A leucine on the target's final helix sits at the centre of this binding site, with lysines nearby and a strand alongside. The target is an NADPH-dependent FMN reductase from Reichenbachiella, possibly one domain of it, and the binder is an 82-residue minibinder. All structures and binding effects here are computed, not measured.

Target: MAIKEMRILSLIGSSHQNGNTSLVTKRFAEISGSHVVDLGQKDISYYDYGHKNFEDDFLPLIKDFLQNYDTLVLVTPIYWYTMSAEVKTFLDRISDLLTIEKDLGRQLRGKSMALISQTEGDFYHEWFAEPIRLTAKYLGMEFKGHVHVSIEKKGISKSYKKKLEAFAKLLAL

Starting binder: SDRLAELWARFDAAPEDEQPVVLAEILQELDREGQLDAFKERFGIPQIRTVFLAAINAASPDQVRELADLLERFFDYVESQR

Computed backbone of the complex, before any changes:
């Protein structure tokens, strides 16, 4: 009957709490019903080979995702042609799920991942999503796609809301 | 149909900034021919997402509106199974 009982968790990684990336995330959440976690408000430190930070916020966030959601949406500005430091740190910490928490890592199989990127200018490169797509593939997750939105540059798309609406529908397919 | 085959060849060969227009033509022709279900069955859901997102990411503001409207019709069609 219903083909889209999808539970979405969006992780925003931006240093600017009320910036354009936060605006994009808020709009996406309104459209899709996604819950939102700001990675900048979490105690998630750099990957440590000694795993001295295993009690920080990374593992609780992963456990919450595994229990309550099926789709993880990463939301990031484009900083120097790639994801934000906050999103990159989150991805680096996935190595804990391949070492000290392998059972949690296996539970990612069959979950979904998707990506929203944002710029102020007309910067879009189709290769931007490849690190995320490959990460999802390695984890046994389905990468459902990437949408890029531009805000606040003269002559650049003001259709970011329509892009987000289309993206939400495509995720629900 | 021969027209759809020509349109798909144009899509595959088109520069990024022209793909949204060609996709809109493909979907309009499929709708006109009563064949939207064939699009869904021929291209699995992941491929459909890929095609739409490539077009949407490359689209101008007007093209985004066109593609979004077509996607909504396609989504409604999928939901109705008709």
């Amino acid at each position: 009957m219903a083909i889209k009982e999808m539970r979405i968790l969006s992780l925003i990684g931006s240093s600017h709490q009320n910036g354009n990336t936060s605006l994009v995330t808020k709009r996406f959440a309104e459209i899709s019903g996604s819950h939102v976690v700001d990675l900048g408000q979490k105690d998630i430190s750099y990957y440590d080979y000694g795993h001295k930070n295993f009690e920080d916020d990374f593992l609780p966030l992963i456990k919450d995702f595994l229990q309550n959601y099926d789709t993880l949406v990463l939301v990031t500005p484009i900083y120097w042609y790639t994801m934000s430091a906050e999103v990159k740190t989150f991805l680096d910490r996935i190595s804990d799920l391949l070492t000290i928490e392998k059972d949690l890592g296996r539970q990612l199989r069959g979950k979904s991942m998707a990506l929203i990127s944002q710029t102020e200018g007309d910067f879009y490169h189709e290769w931007f999503a490849e690190p995320i797509r490959l990460t999802a593939k390695y984890l046994g997750m389905e990468f459902k796609g990437h949408v890029h939105v531009s805000i606040e540059k003269k002559g650049i798309s003001k259709s970011y809301k329509k892009k987000l609406e289309a993206f939400a529908k495509l995720l629900a397919l | 149909s021969d027209r759809l085959a020509e349109l798909w060849a144009r899509f595959d060969a088109a520069p990024e900034d022209e793909q949204p227009v060609v996709l809109a033509e493909i979907l309009q022709e499929l709708d006109r021919e009563g064949q939207l279900d064939a699009f869904k069955e021929r291209f699995g859901i992941p491929q459909i997402r890929t095609v739409f997102l490539a077009a949407i990411n490359a689209a101008s503001p007007d093209q985004v509106r066109e593609l979004a409207d077509l996607l909504e019709r396609f989504f409604d069609y999928v939901e109705s199974q008709r």

Replacements are always in the binder, and each mutant is built on and compared with the best design so far.

Q: Binder Arg49, in helix 4, forms a salt bridge with target Glu142, packs against Lys144 and Leu170, and hydrogen-bonds to Leu170's backbone. Binder Ile56 touches target Lys163. Does R49D/I56Q raise, lower or preserve binding?

A: It lowers predicted binding sharply, leaving no reliable pose. Aspartate probably repels Glu142, but this mutant cannot separate the two replacements.

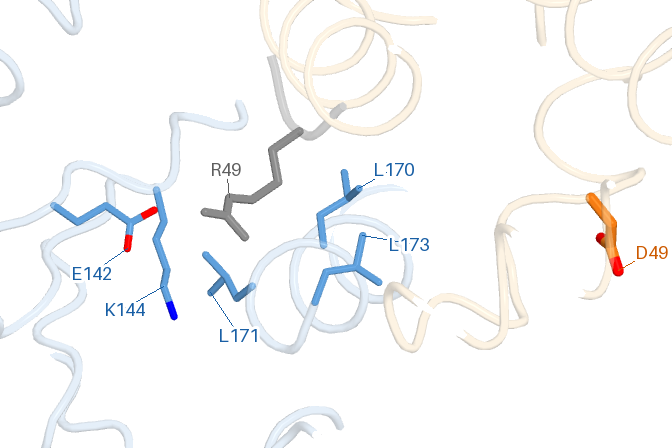
R49D laid onto the earlier pose near target Glu142, Lys144 and Leu170, with the old side chain gray, the new one orange and target residues blue. The close-ups each come from a single predicted structure, whose polar contacts are dashed; a bond that most other predictions lack is treated as absent in the text.

Q: Binder Val64, in helix 5, rests against target Lys162 and Lys163. Is V64I a gain, a loss or neutral?

A: Neutral, as predicted here. Isoleucine meets the same lysines, so its extra carbon seems to add little. Valine stays.

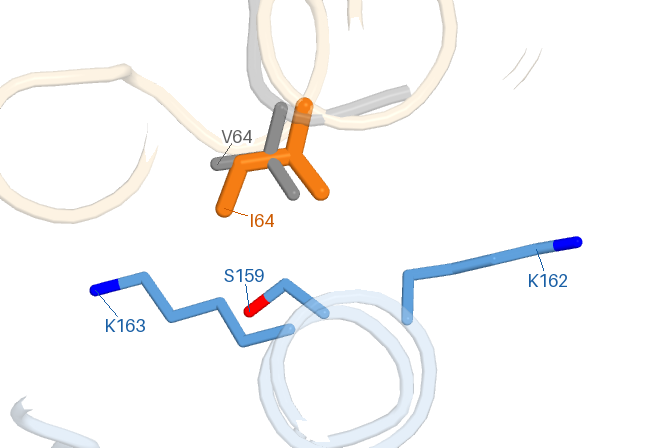
V64I beside target Ser159, Lys162 and Lys163.

Q: Binder Glu79, late in helix 5, touches target Ile3. What does E79K do to the strength of the complex?

A: Nothing notable in the model. Lysine also touches Ile3, suggesting that this contact uses the side chain's carbons more than its charge. Glutamate stays.

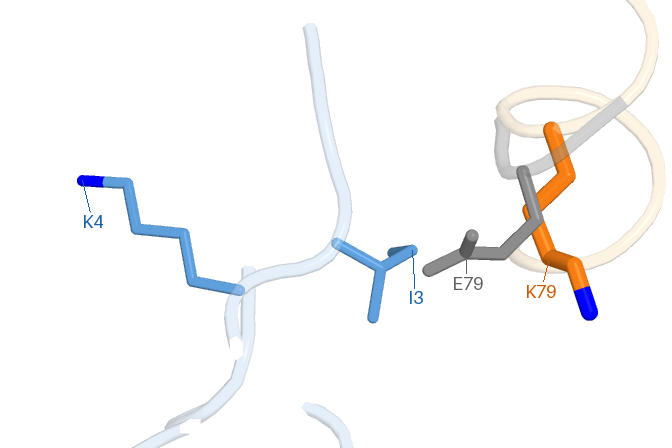
E79K beside target Ile3 and Lys4.

Q: Binder Arg49 links target Glu142, Lys144 and Leu170. Is binding tighter or looser after R49D alone?

A: Far looser, by prediction, with no dependable placement of the binder. This replacement is enough by itself, probably because aspartate is too short to reach Leu170's backbone and faces Glu142 with a like charge.

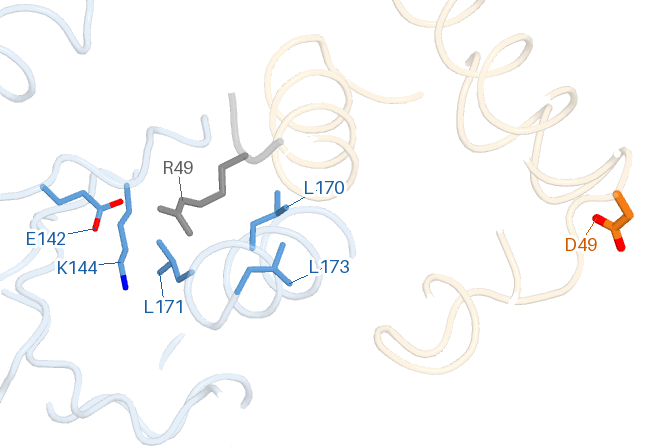
R49D laid onto the earlier pose near target Glu142, Lys144 and Leu170.

Q: In helix 4, binder Ile45 contacts target Leu173. Binder Asn57 packs against target Tyr124 and Val147 and hydrogen-bonds to Tyr124 and the backbone of His146 and His148. Does I45S/N57D help or harm?

A: It harms predicted binding severely, and no convincing complex forms. Serine offers less nonpolar surface, and aspartate cannot donate hydrogen bonds as asparagine does. Either could be responsible.

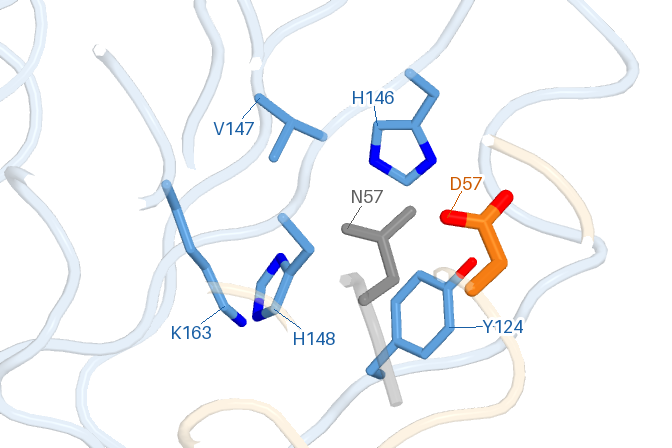
N57D laid onto the earlier pose near target Tyr124, His146, Val147 and His148.

Q: Binder Pro46, in helix 4, only grazes target Glu142. Would P46K make a poorer binder?

A: No, it is expected to be about as good. Lysine packs against Glu142 without forming a salt bridge, which may be why the opposite charge earns nothing. Proline stays.

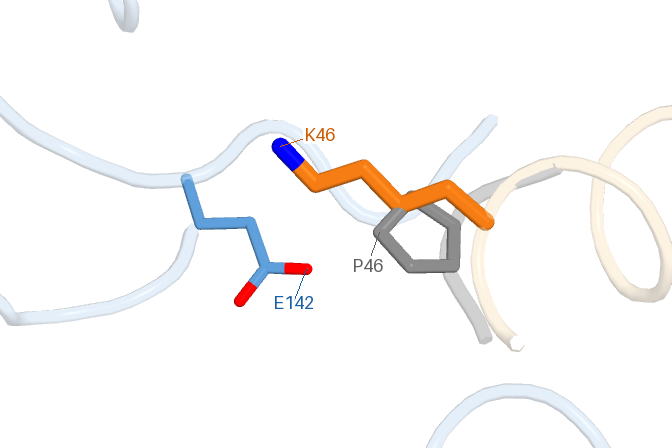
P46K beside target Glu142.

Q: Binder Arg49 pairs with target Glu142, while binder Leu71, in helix 5, covers target Ala166 and Leu170. Does R49H/L71Q raise, lower or preserve binding?

A: It lowers modelled binding greatly, and the pose becomes uncertain. Histidine lacks arginine's reach and steady charge, while glutamine brings a polar group to a nonpolar patch. Their shares are unknown.

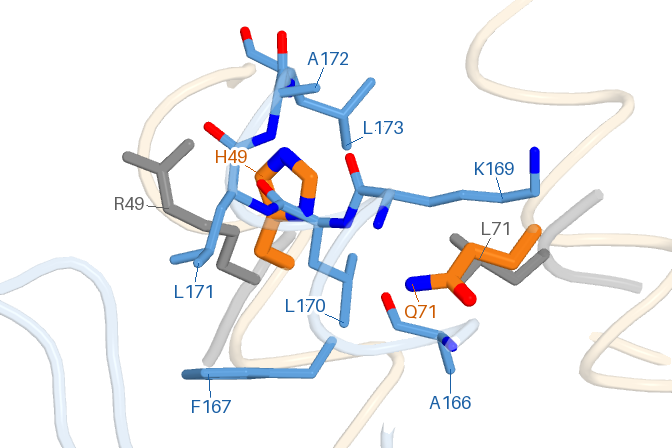
R49H/L71Q laid onto the earlier pose near target Ala166, Phe167 and Leu170.

Q: With binder Leu71 lying against target Ala166 and Leu170, is L71W a gain, a loss or neutral?

A: A predicted loss. Tryptophan keeps Leu170 and reaches Leu173 but leaves Ala166, and binder Glu79 loses target Ile3. The ring is probably too bulky to sit where leucine does. The starting design remains the best so far.

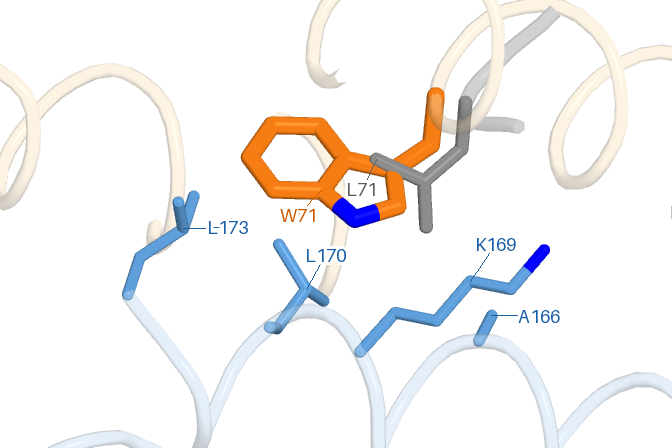
L71W beside target Ala166, Lys169, Leu170 and Leu173.

Q: Binder Ile45 touches target Leu173, and binder Pro46 brushes target Glu142. What does I45P/P46D do to the strength of the complex?

A: It strengthens the modelled complex, and both replacements are kept. Pro45 contacts target Met1 as well as Leu173, and binder Ile48 now reaches Leu173. This added packing may outweigh placing Asp46 near the like charge of Glu142, though neither replacement can be credited alone.

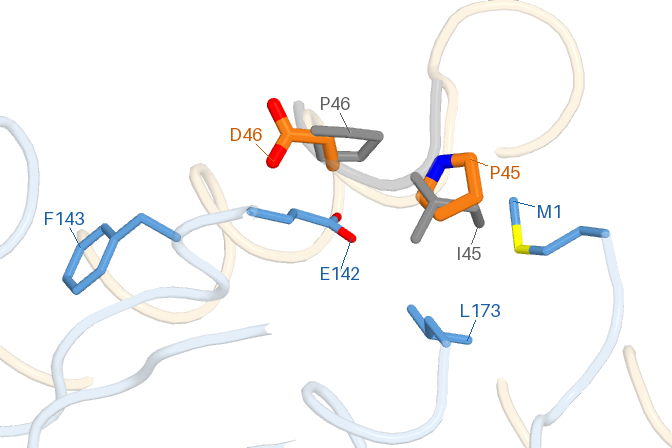
I45P/P46D beside target Met1, Glu142 and Leu173.

Q: Binder Lys40, in helix 3, now lies against target Met1. Is binding tighter or looser after K40V?

A: Tighter, by prediction, so valine is carried forward. It touches the same Met1, and a compact nonpolar side chain plausibly suits methionine better than a flexible, charged one.

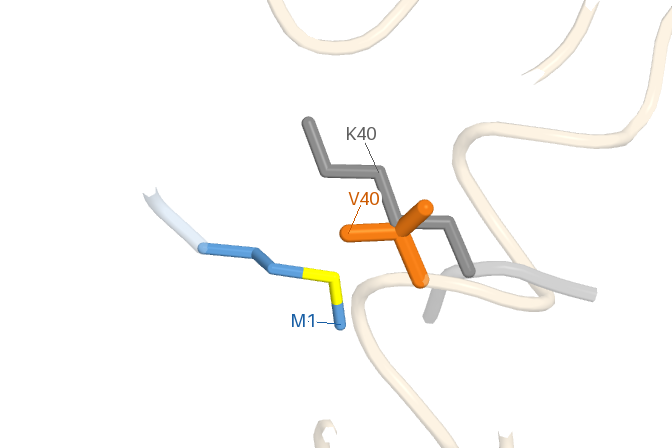
K40V beside target Met1.

Q: Binder Asn57 hydrogen-bonds to the backbone of target His146 and His148, and binder Leu71 now contacts target Ala166, Lys169 and Leu170. Does N57V/L71F help or harm?

A: It does great harm in the prediction, which finds no trustworthy pose. Valine's side chain cannot hydrogen-bond to the strand, and phenylalanine may crowd the helix as tryptophan seemed to. The two effects cannot be told apart.

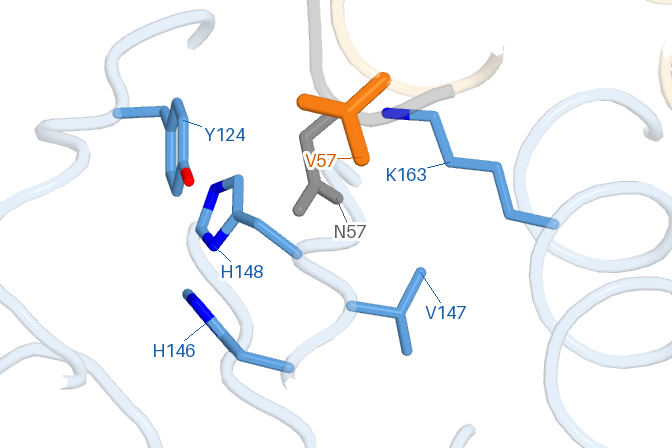
N57V laid onto the earlier pose near target Tyr124, His146, Val147 and His148.

Q: Binder Ala54, in helix 4, has no lasting contact with the target. Would A54R make a poorer binder?

A: No, a better one is predicted, and it becomes the best design so far. Arginine packs against target Glu126 and forms a salt bridge with it, likely helped by its length. Elsewhere, binder Asn57 regains its hydrogen bond to target Tyr124 and binder Asp69 pairs with target Lys162, while binder Ile48 loses target Met1.

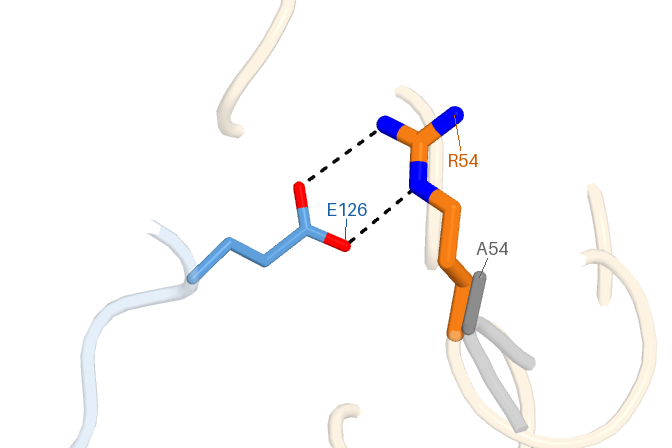
A54R beside target Glu126.

Q: Binder Val64 now touches target Ser159, Lys162 and Lys163. In this setting, does V64I raise, lower or preserve binding?

A: It lowers predicted binding, so valine stays. Isoleucine loses Ser159 and the Asp69 salt bridge to Lys162 disappears, although binder Ile48 and Phe75 gain target Met1 and Leu170, respectively. Since this replacement was neutral earlier, its effect seems to depend on its surroundings.

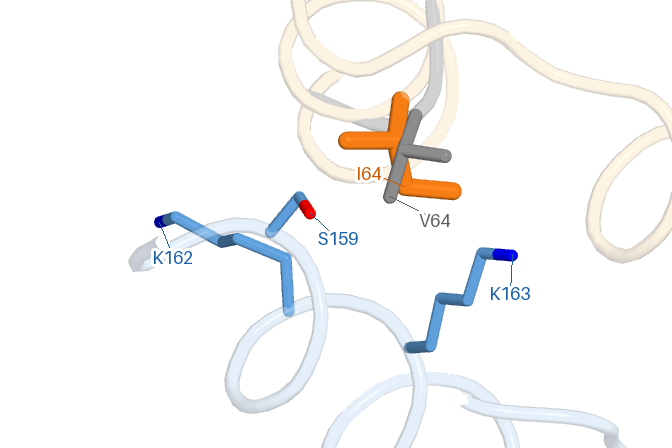
V64I beside target Ser159, Lys162 and Lys163.

Q: Binder Val64 has those same contacts, and binder Leu70, also in helix 5, makes no steady contact with the target. Is V64I/L70P a gain, a loss or neutral?

A: A predicted gain, and both are kept. Ile64 touches Ser159 and Lys163, while Pro70 stays off the interface. Binder Ile56 gains a backbone hydrogen bond to Lys163, and Ile48 and Phe75 again reach Met1 and Leu170. Binder Ala68 and Asp69 lose Lys162, and Arg54 stops packing against Glu126. Because V64I alone was a loss, proline appears to make the difference, perhaps by bending the helix, though the contacts do not settle this.

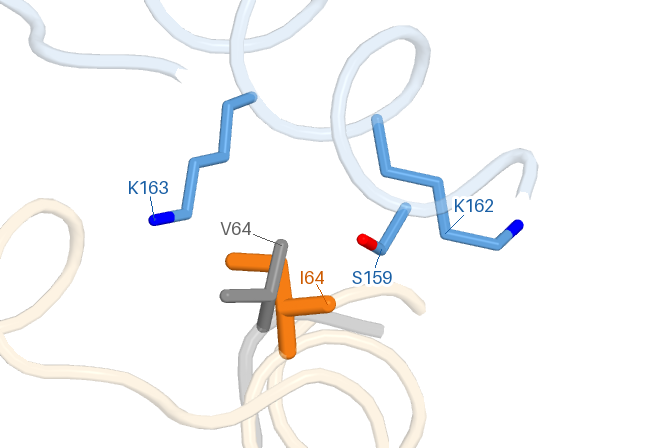
V64I beside target Ser159, Lys162 and Lys163.

Q: Binder Phe52, in helix 4, packs against target Leu170. What does F52Y do to the strength of the complex?

A: It greatly weakens the computed complex, so phenylalanine stays. Tyrosine still touches Leu170, so the contacts offer no explanation. Its hydroxyl may be buried without a hydrogen-bond partner.

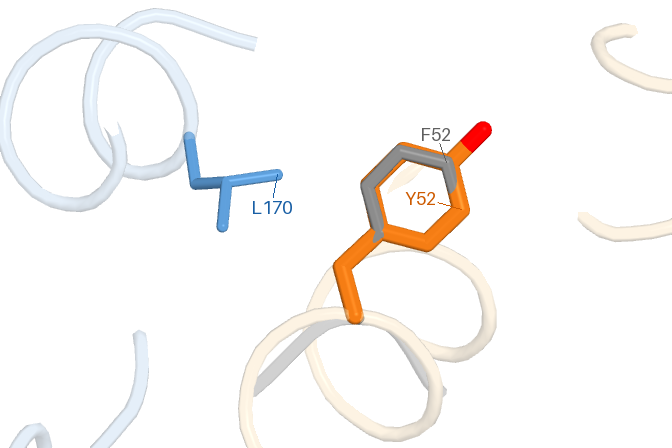
F52Y beside target Leu170.

The best design overall carries K40V/I45P/P46D/A54R/V64I/L70P and is predicted to bind far better than the start.

Final binder: SDRLAELWARFDAAPEDEQPVVLAEILQELDREGQLDAFVERFGPDQIRTVFLRAINAASPDQIRELADPLERFFDYVESQR

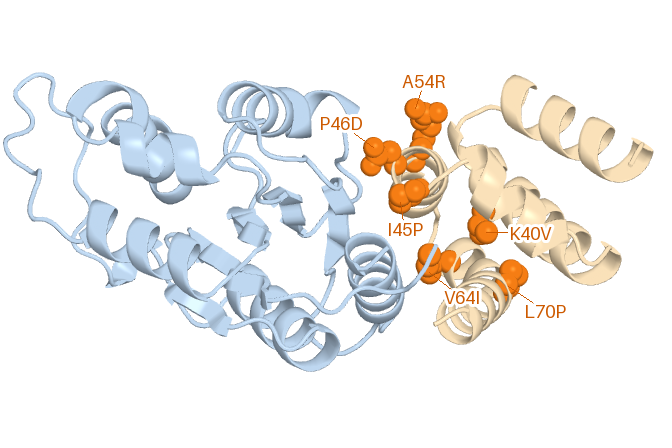
The final complex, with the target pale blue, the binder pale orange and side chains that differ from the start as orange spheres.

For this target, the predictions favor a nonpolar cover over Leu170, supplied by binder Phe52, Leu53 and Phe75. Beside it they favor the long, positive Arg49, reaching target Glu142 and nearby backbone. Binder Asn57 also appears suited to hydrogen bonding along the target's His146 to His148 strand, although it is never replaced alone.

At the edges, the predictions favor compact nonpolar residues at binder positions 40 and 45 against target Met1, and arginine at 54, though its contact with Glu126 does not persist. Isoleucine at 64 is favored only alongside Pro70, while positions 46 and 79 tolerate changes of charge. The clearest things to avoid, in these models, are aspartate at 49, tyrosine at 52 and tryptophan at 71.